# Side-chain changes in a nanobody designed against a bacterial NTF2 family protein

The site on this bacterial nuclear transport factor 2 (NTF2) family protein poses a problem of mixed chemistry. Aromatic and aliphatic side chains, which favor burial, lie among glutamates and loop backbone groups, which need water or a hydrogen-bonding partner. A binder has to cover the first kind without stranding the second.

Target sequence: MLTEAIFDDLEQAWSDKDIDRLVSLFTPDCLYEDLALGARHEGHAGVREFAEGVFATMPDFTLRFPVRLVTPERGSSHWTISAHWNGPFEGIDRTGHPIEFHGLSSYVFRDGRIAHNIDCWDYVAMIKAFGVLPLDLAALPTAK

Starting nanobody sequence: EVQLVESGGGLVQAGGSLRLSCVASGIFSGLIFAAWYRQPPGNERDWVATIFGLYISYADSVKGRFTVSRDNAKNTLYLQMNSLEPEDTATYYCWDMFRQIWGQGTLVTVSS

Folding the sequences together gives this model.
């Protein structure tokens, strides 16, 4: 579990939408953070709820890890996501809009499982997928 | 199981203000991708505002009068409604875009 094989397991669990397998890769008291969204998901229940939302909005979600670094206690990755959006955005049905973006993550491992997962990704790329171009800076919130 | 509960609706006179809340129960932070909708009496549900991470947008009819904000620690989404008009009378719904679930709604009545 402390080898690059954990990324094969993550890739497969996410891409197959196998939530039971996915949560089994995390410690029961894990913390899953998303810095782009300012979100925290705690424990297996938190990871499950997050994954359910990913699959609801991106039902053909696929995940790949082209770059993987693993030590016994820490890791990092570069990942890519490909999907199509499902549902409305701004009151308009956006089902079928292509979603492509990538990100970086860091990991803390404990007992061969992920104890802390931190995602950082290109949030602007996600917004662009909905046709909201960066020419209207007033639509972006002020950073603090 | 995650549920959304709206509150803060009521009767207000035109020109007044109200603040609506949408609280997500459980260990859920799905209000990161969320929206406010409203359904005027006898009409279809209309989009009011979207929050998508740090991106916030508004329907033209409410822009400048309504403001969305979020309190992550309380898992709560807010809709501040100022300069209310009788046309704002509706049941207001919180929608979790990520989980694609609706709240039960809270009624806002704006009297002339």
């Amino acid at each position: 579990m402390l080898t690059e094989a954990i990324f094969d397991d993550l890739e497969q669990a996410w891409s197959d939408k196998d939530i039971d397998r996915l949560v089994s890769l995390f410690t029961p008291d894990c913390l899953y953070e998303d810095l782009a969204l300012g979100a925290r998901h705690e424990g297996h229940a938190g990871v499950r709820e997050f994954a359910e939302g990913v699959f609801a909005t991106m039902p053909d979600f696929t995940l790949r890890f082209p770059v993987r670094l693993v030590t016994p206690e820490r890791g990092s990755s570069h990942w890519t996501i490909s999907a199509h959006w499902n549902g409305p955005f701004e009151g308009i049905d956006r089902t079928g809009h292509p979603i492509e973006f990538h990100g970086l993550s860091s990991y803390v491992f404990r007992d061969g499982r992920i104890a802390h997962n931190i995602d950082c990704w290109d949030y602007v790329a996600m917004i662009k997928a909905f046709g909201v171009l960066p020419l209207d800076l007033a639509a972006l919130p002020t950073a603090k | 199981e995650v549920q959304l509960v709206e509150s803060g609706g009521g009767l207000v006179q035109a020109g007044g203000s109200l603040r609506l809340s949408c609280v997500a129960s459980g260990i859920f932070s799905g209000l990161i991708f969320a929206a406010w909708y409203r359904q005027p009496p006898g009409n279809e549900r209309d989009w009011v505002a979207t929050i998508f991470g740090l991106y916030i947008s508004y329907a033209d009819s409410v822009k400048g009068r309504f403001t969305v904000s979020r309190d992550n620690a309380k898992n709560t989404l807010y809709l501040q409604m100022n300069s209310l008009e009788p046309e704002d009378t509706a049941t207001y719904y919180c929608w979790d875009m990520f989980r694609q679930i609706w709240g039960q709604g809270t009624l806002v009545t704006v009297s002339s």

All structures and effects described here are predictions, and none rests on a binding measurement. Residues are numbered sequentially along each chain, without an antibody numbering scheme. Every change is in the nanobody, and each variant is compared with the parent, meaning the best design up to that point.

## T50→R, W95→E and R99→N

In the starting nanobody, T50 of CDR2 rests against target F89. In CDR3, W95 lies on target P88 and R99 forms a salt bridge with target E49. Provided all three changes are present, the binder's hold on the target is predicted to loosen greatly, and the parent is kept.

The variant has no reliable bound structure from which to read contacts. Placing charges against two nonpolar loop residues while removing a salt bridge is plausibly costly, but the three effects cannot be separated.

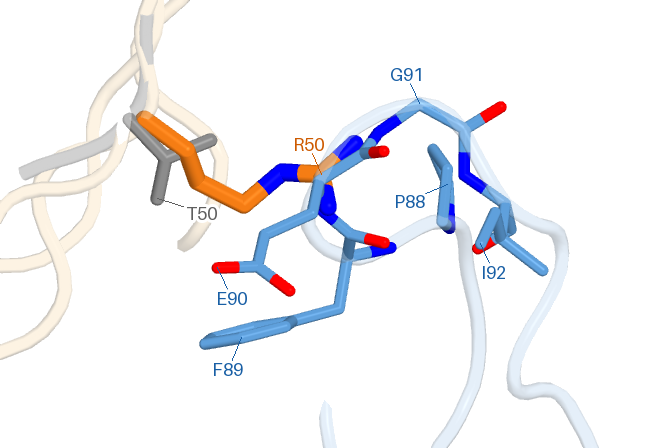
T50→R beside target P88 to I92, with the variant laid onto the parent's pose and, as in all close-ups, the old side chain gray, the new one orange and target residues blue. In every panel, a dashed line is a polar contact in that particular model; the text follows the consensus of the predictions, so the two can differ.

## Q100→T

Binder Q100, in CDR3, hydrogen-bonds to the backbone of target N86. As a result of Q100→T, predicted affinity decreases, so the parent stays.

The threonine only grazes target A56. Binder T50 gains contact with target E90, while binder Y55 leaves target V132. Threonine is probably too short to reach the loop backbone as glutamine does.

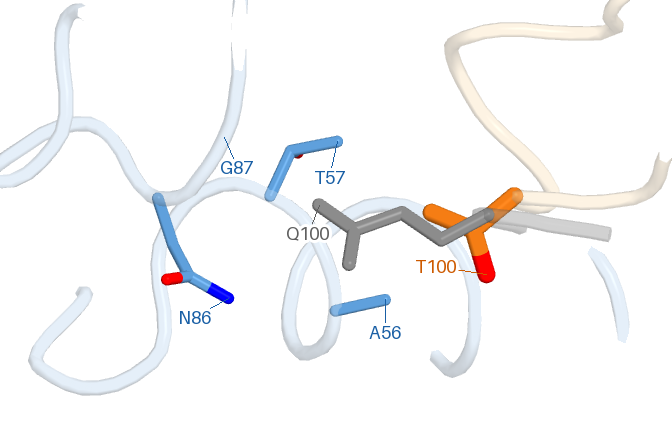
Q100→T with target A56, T57, N86 and G87.

## M97→Q

Binder M97, in CDR3, lies against the rings of target W85 and F89. Within the binding region, M97→Q is predicted to favor binding, and this variant becomes the parent.

Glutamine keeps the W85 contact, gives up F89 and adds a hydrogen bond to the backbone of target N86. Its length is close to that of methionine, and its amide probably suits the boundary between an aromatic surface and exposed backbone. Other contacts shift too: binder F28 and S29 engage target A45, H41 and E49 more fully, while binder F33, T50 and F52 each lose a nonpolar contact.

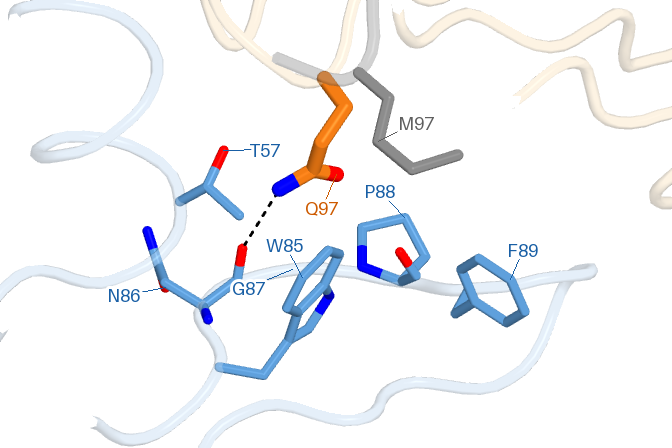
M97→Q with target T57 and W85 to F89.

## I32→G

Binder I32, in CDR1, covers target L37 and A39. For I32→G the predicted outcome is a loss of affinity, and the change is dropped.

Glycine scarcely reaches target L37, and binder F28 loses its contacts with target A45 and E49. Removing the side chain likely uncovers a nonpolar patch and lets CDR1 move more freely.

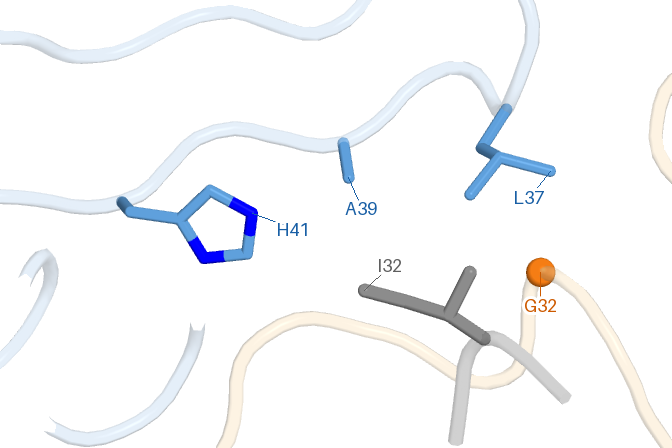
I32→G with target L37, A39 and H41.

## F28→A, L54→G and Q97→M

Binder F28, in CDR1, lies on target A45 and E49, and its backbone hydrogen-bonds to E49. L54, in CDR2, touches target L37, G38 and P141, while Q97 meets target W85 and the N86 backbone. The combination is worth a look because it is predicted to impair binding; the parent is retained.

A28 keeps only the backbone bond, G54 just brushes target Y123, and M97 regains target F89 at the expense of the N86 bond. The return to methionine undoes an earlier gain, but the two truncations also remove nonpolar surface and may share the cost.

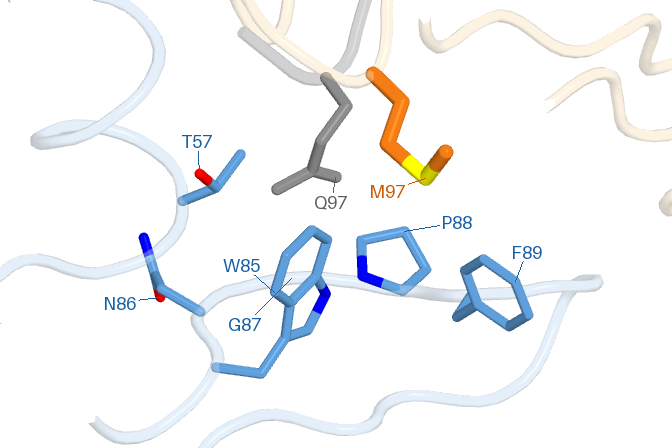
Q97→M with target T57 and W85 to F89.

## F28→H, Y55→F and F98→T

Binder F28 again starts on target A45 and E49. Y55, in CDR2, hydrogen-bonds to target E90, touches Y123 and I127, and bonds to Y123 through its own backbone. F98, in CDR3, lies on target F50 and G53. Once these changes are introduced, the predicted interaction persists essentially unaltered, and the parent stands.

Histidine reproduces the contacts of F28, but F55 retains only packing on target Y123, and T98 only target G53. Meanwhile, binder L54 gains a backbone hydrogen bond with target L37, and binder Q97 moves its bond from the N86 backbone to that of P88, which it also touches. These gains may offset the losses, so no single change is shown to be neutral.

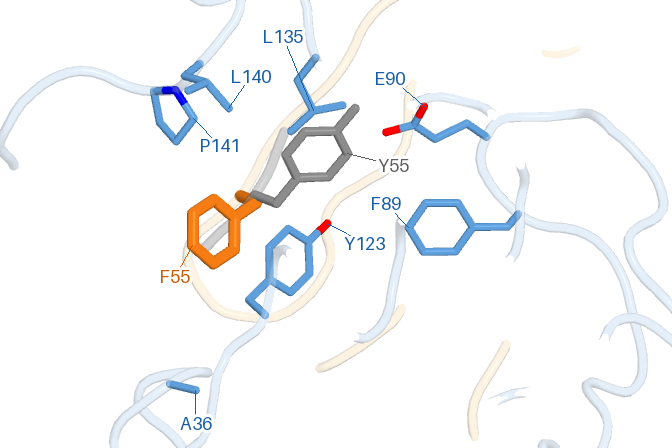
Y55→F with target residues including F89, E90, Y123 and P141.

## I32→V

This change shortens binder I32, which sits on target L37 and A39, by one carbon. Provided I32→V is present, the binder's hold is expected to loosen, and isoleucine remains in the parent.

Valine touches the same two residues, but binder F28 loses target A45, and binder S29 loses its packing on target H41 and its backbone bond to E49. As with glycine, a smaller residue here seems to unsettle the preceding part of CDR1.

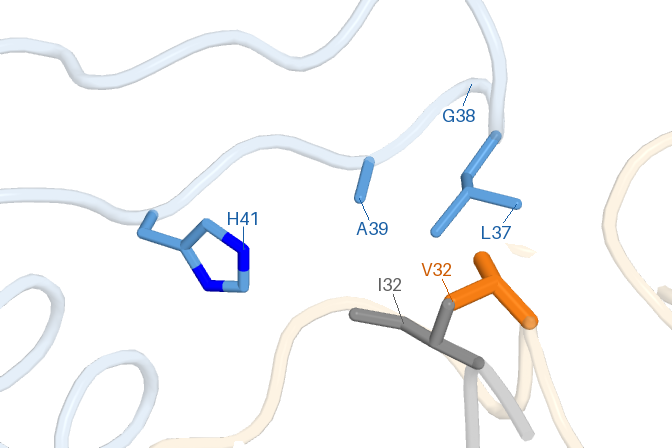
I32→V with target L37, G38, A39 and H41.

## F28→L

The ring of binder F28 rests on the target helix at A45 and E49, and its backbone bonds to E49. As a result of F28→L, computed affinity increases, and the variant is adopted as the parent.

Leucine makes the same contacts, so these do not explain the gain. A compact aliphatic side chain may simply fit this helix surface more easily.

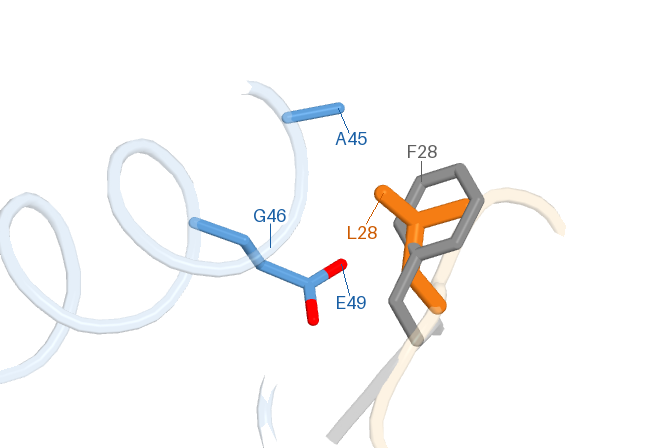
F28→L with target A45, G46 and E49.

## F33→I, Q97→R and R99→K

Binder F33, in CDR1, touches target W85 and F89. Q97 bonds to the target N86 backbone, and R99 lies along target E49 and forms a salt bridge with it. Together, these changes within the binding region are predicted to strongly disfavor binding, and none is carried forward.

No dependable pose emerges. A long, charged arginine at 97 may be hard to accommodate beside the target's aromatic rings, although the other two changes could also contribute.

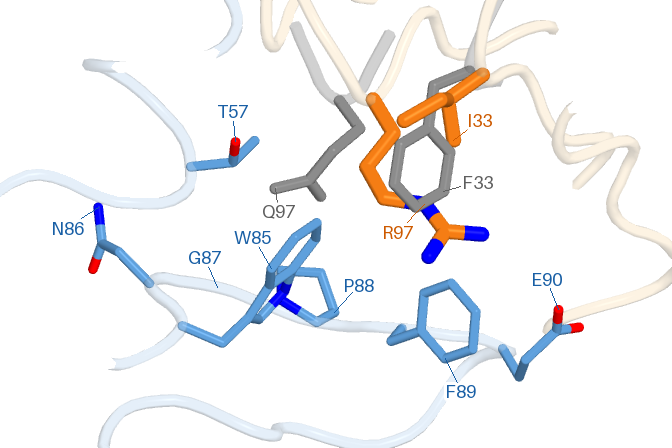
Q97→R and F33→I with target T57 and W85 to E90.

## I32→Y

Here an aromatic residue replaces binder I32 over target L37 and A39. The predicted outcome for I32→Y is a large loss of affinity, leaving the parent in place.

Tyrosine spans target L37, G38 and A39, and binder Q97 and F98 gain contacts with the target P88 backbone and V54, respectively. However, binder L28 no longer packs against target E49, F52 leaves target F89, and L54 leaves target L37. With this parent's other side chains, the ring appears to be accommodated at the expense of neighboring contacts.

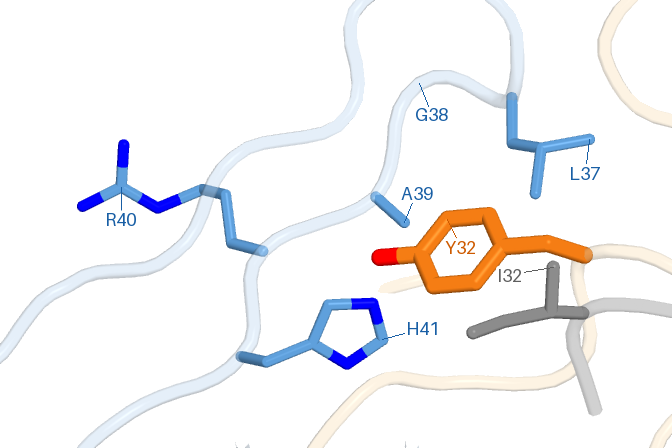
I32→Y with target L37 to H41.

## I27→L, I32→Y and F33→V

All three positions lie in CDR1. Binder I27 makes marginal contact with target E49, I32 covers target L37 and A39, and F33 meets target W85 and F89. This set merits a look because it is predicted to improve binding, and it becomes the parent.

L27 settles against target E49, Y32 again spans L37 to A39, and V33 only brushes L37 and W85. Binder T50 gains packing and a hydrogen bond to the backbone at target E90, and binder R99 bonds to the E49 backbone. Binder F52 and L54 both lose target L37, and L54 also loses G38.

Since tyrosine alone is strongly unfavorable, its effect depends on its neighbors. Shrinking residue 33 may make room for it, or L27 may steady the loop; no variant distinguishes these possibilities.

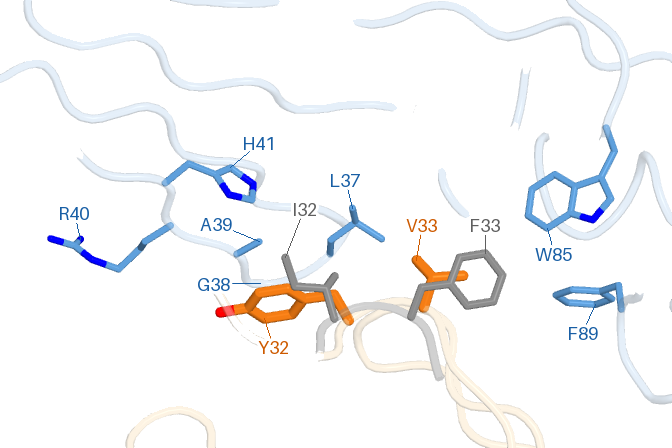
I32→Y and F33→V with target L37 to H41, W85 and F89.

## T50→N

Binder T50 now touches target F89 and E90 and hydrogen-bonds to the E90 backbone. Once T50→N is introduced, the modelled interaction remains about as strong, and the parent keeps threonine.

Asparagine preserves both E90 contacts but not the one with F89. Either small polar side chain seems adequate here.

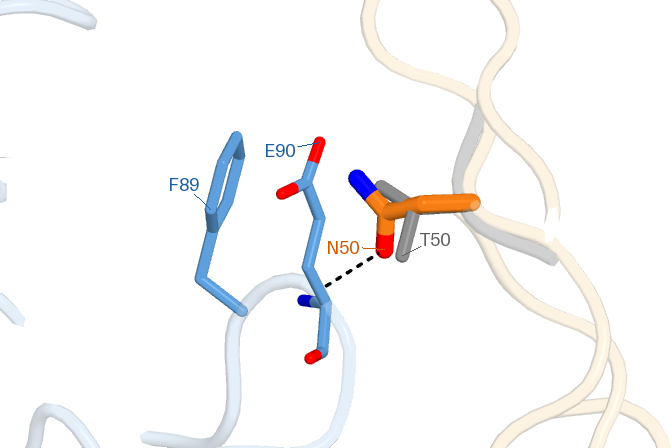
T50→N with target F89 and E90.

## L27→K, S29→Y and F98→V

Binder L27 rests on target E49, and F98 covers target F50, G53 and T57. S29, in CDR1, hydrogen-bonds to target H41, E49 and the R40 backbone, and also packs against H41. Provided these three changes are present, the binder's hold is predicted to loosen sharply, so they are discarded.

K27 finds no stable partner despite the nearby glutamate. Y29 retains only packing and a backbone bond at target E49, and V98 reaches only target G53. Binder L28, F52 and Y55 lose backbone hydrogen bonds, against new contacts at binder F52 and Q97. Disruption of the serine's compact network is a plausible cause, though it is not isolated.

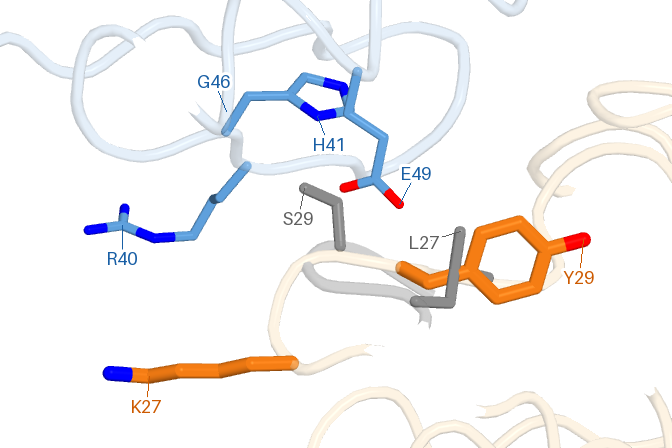
S29→Y and L27→K with target R40, H41, G46 and E49.

## I56→A

Binder I56, in CDR2, lightly touches target P141. As a result of I56→A, predicted affinity holds, and the parent is unchanged.

Alanine makes no lasting contact, consistent with a peripheral position. Binder F52 regains target L37, while binder T50 loses target F89 and E90 without an evident net penalty.

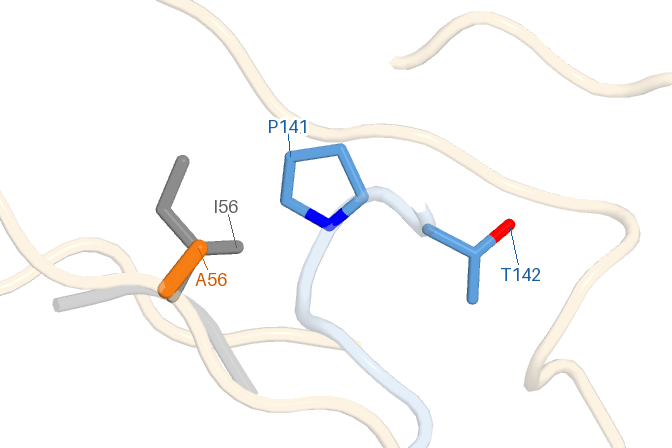
I56→A with target P141 and T142.

## S29→P, Y32→T and F98→S

Binder S29 bonds to target R40, H41 and E49, Y32 covers target L37 to A39, and F98 lies on target F50, G53 and T57. Made together within the binding region, these changes are predicted to disfavor binding, and the parent is retained.

All three new residues only skim the target. Binder L27 and L28 each lose a contact with target E49, and binder R99 trades its bond to the E49 backbone for a salt bridge. Proline lacks both serine's hydroxyl and a backbone NH, and the other changes remove aromatic surface, so each could contribute.

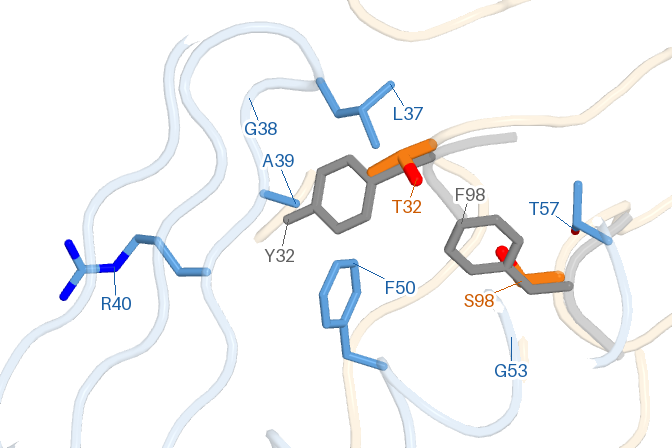
F98→S and Y32→T with target L37 to R40, F50, G53 and T57.

## Final design and site preferences

The best design carries I27→L, F28→L, I32→Y, F33→V and M97→Q. It is predicted to bind far better than the starting nanobody, with a confidently modelled interface.

Final nanobody sequence: EVQLVESGGGLVQAGGSLRLSCVASGLLSGLYVAAWYRQPPGNERDWVATIFGLYISYADSVKGRFTVSRDNAKNTLYLQMNSLEPEDTATYYCWDQFRQIWGQGTLVTVSS

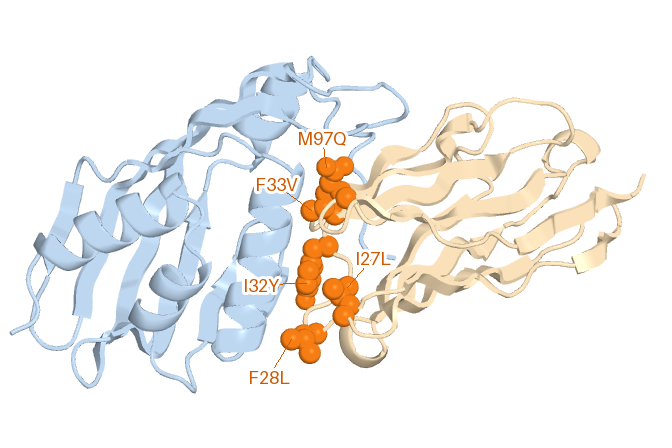
The final complex, with the target pale blue, the binder pale orange and side chains that differ from the start shown as orange spheres.

In CDR1, the predictions favor leucine at binder position 28, against target A45 and E49, and retain a small hydrogen-bonding serine at 29 between target R40, H41 and E49. Position 32 needs enough bulk to cover target L37 to A39: glycine and valine do worse than isoleucine, and tyrosine is favored only in the company of L27 and V33.

In CDR3, the predictions favor glutamines at 97 and 100, long enough to reach the target N86 backbone. Binder F98 covers target F50, G53 and T57, although one combination tolerates threonine there. Binder F52 lies among target W85, F89, W121, Y123 and M126, W95 on P88, and framework Y37 and W47 near G91; none of these is tested alone. Target E90 is met by binder Y55, S57 and a small polar residue at 50, while position 56 tolerates truncation.

The predictions argue against shortening binder Q100, enlarging residue 32 to tyrosine on its own, and, less certainly, replacing S29 or placing charges against the nonpolar surface of target W85, P88 and F89.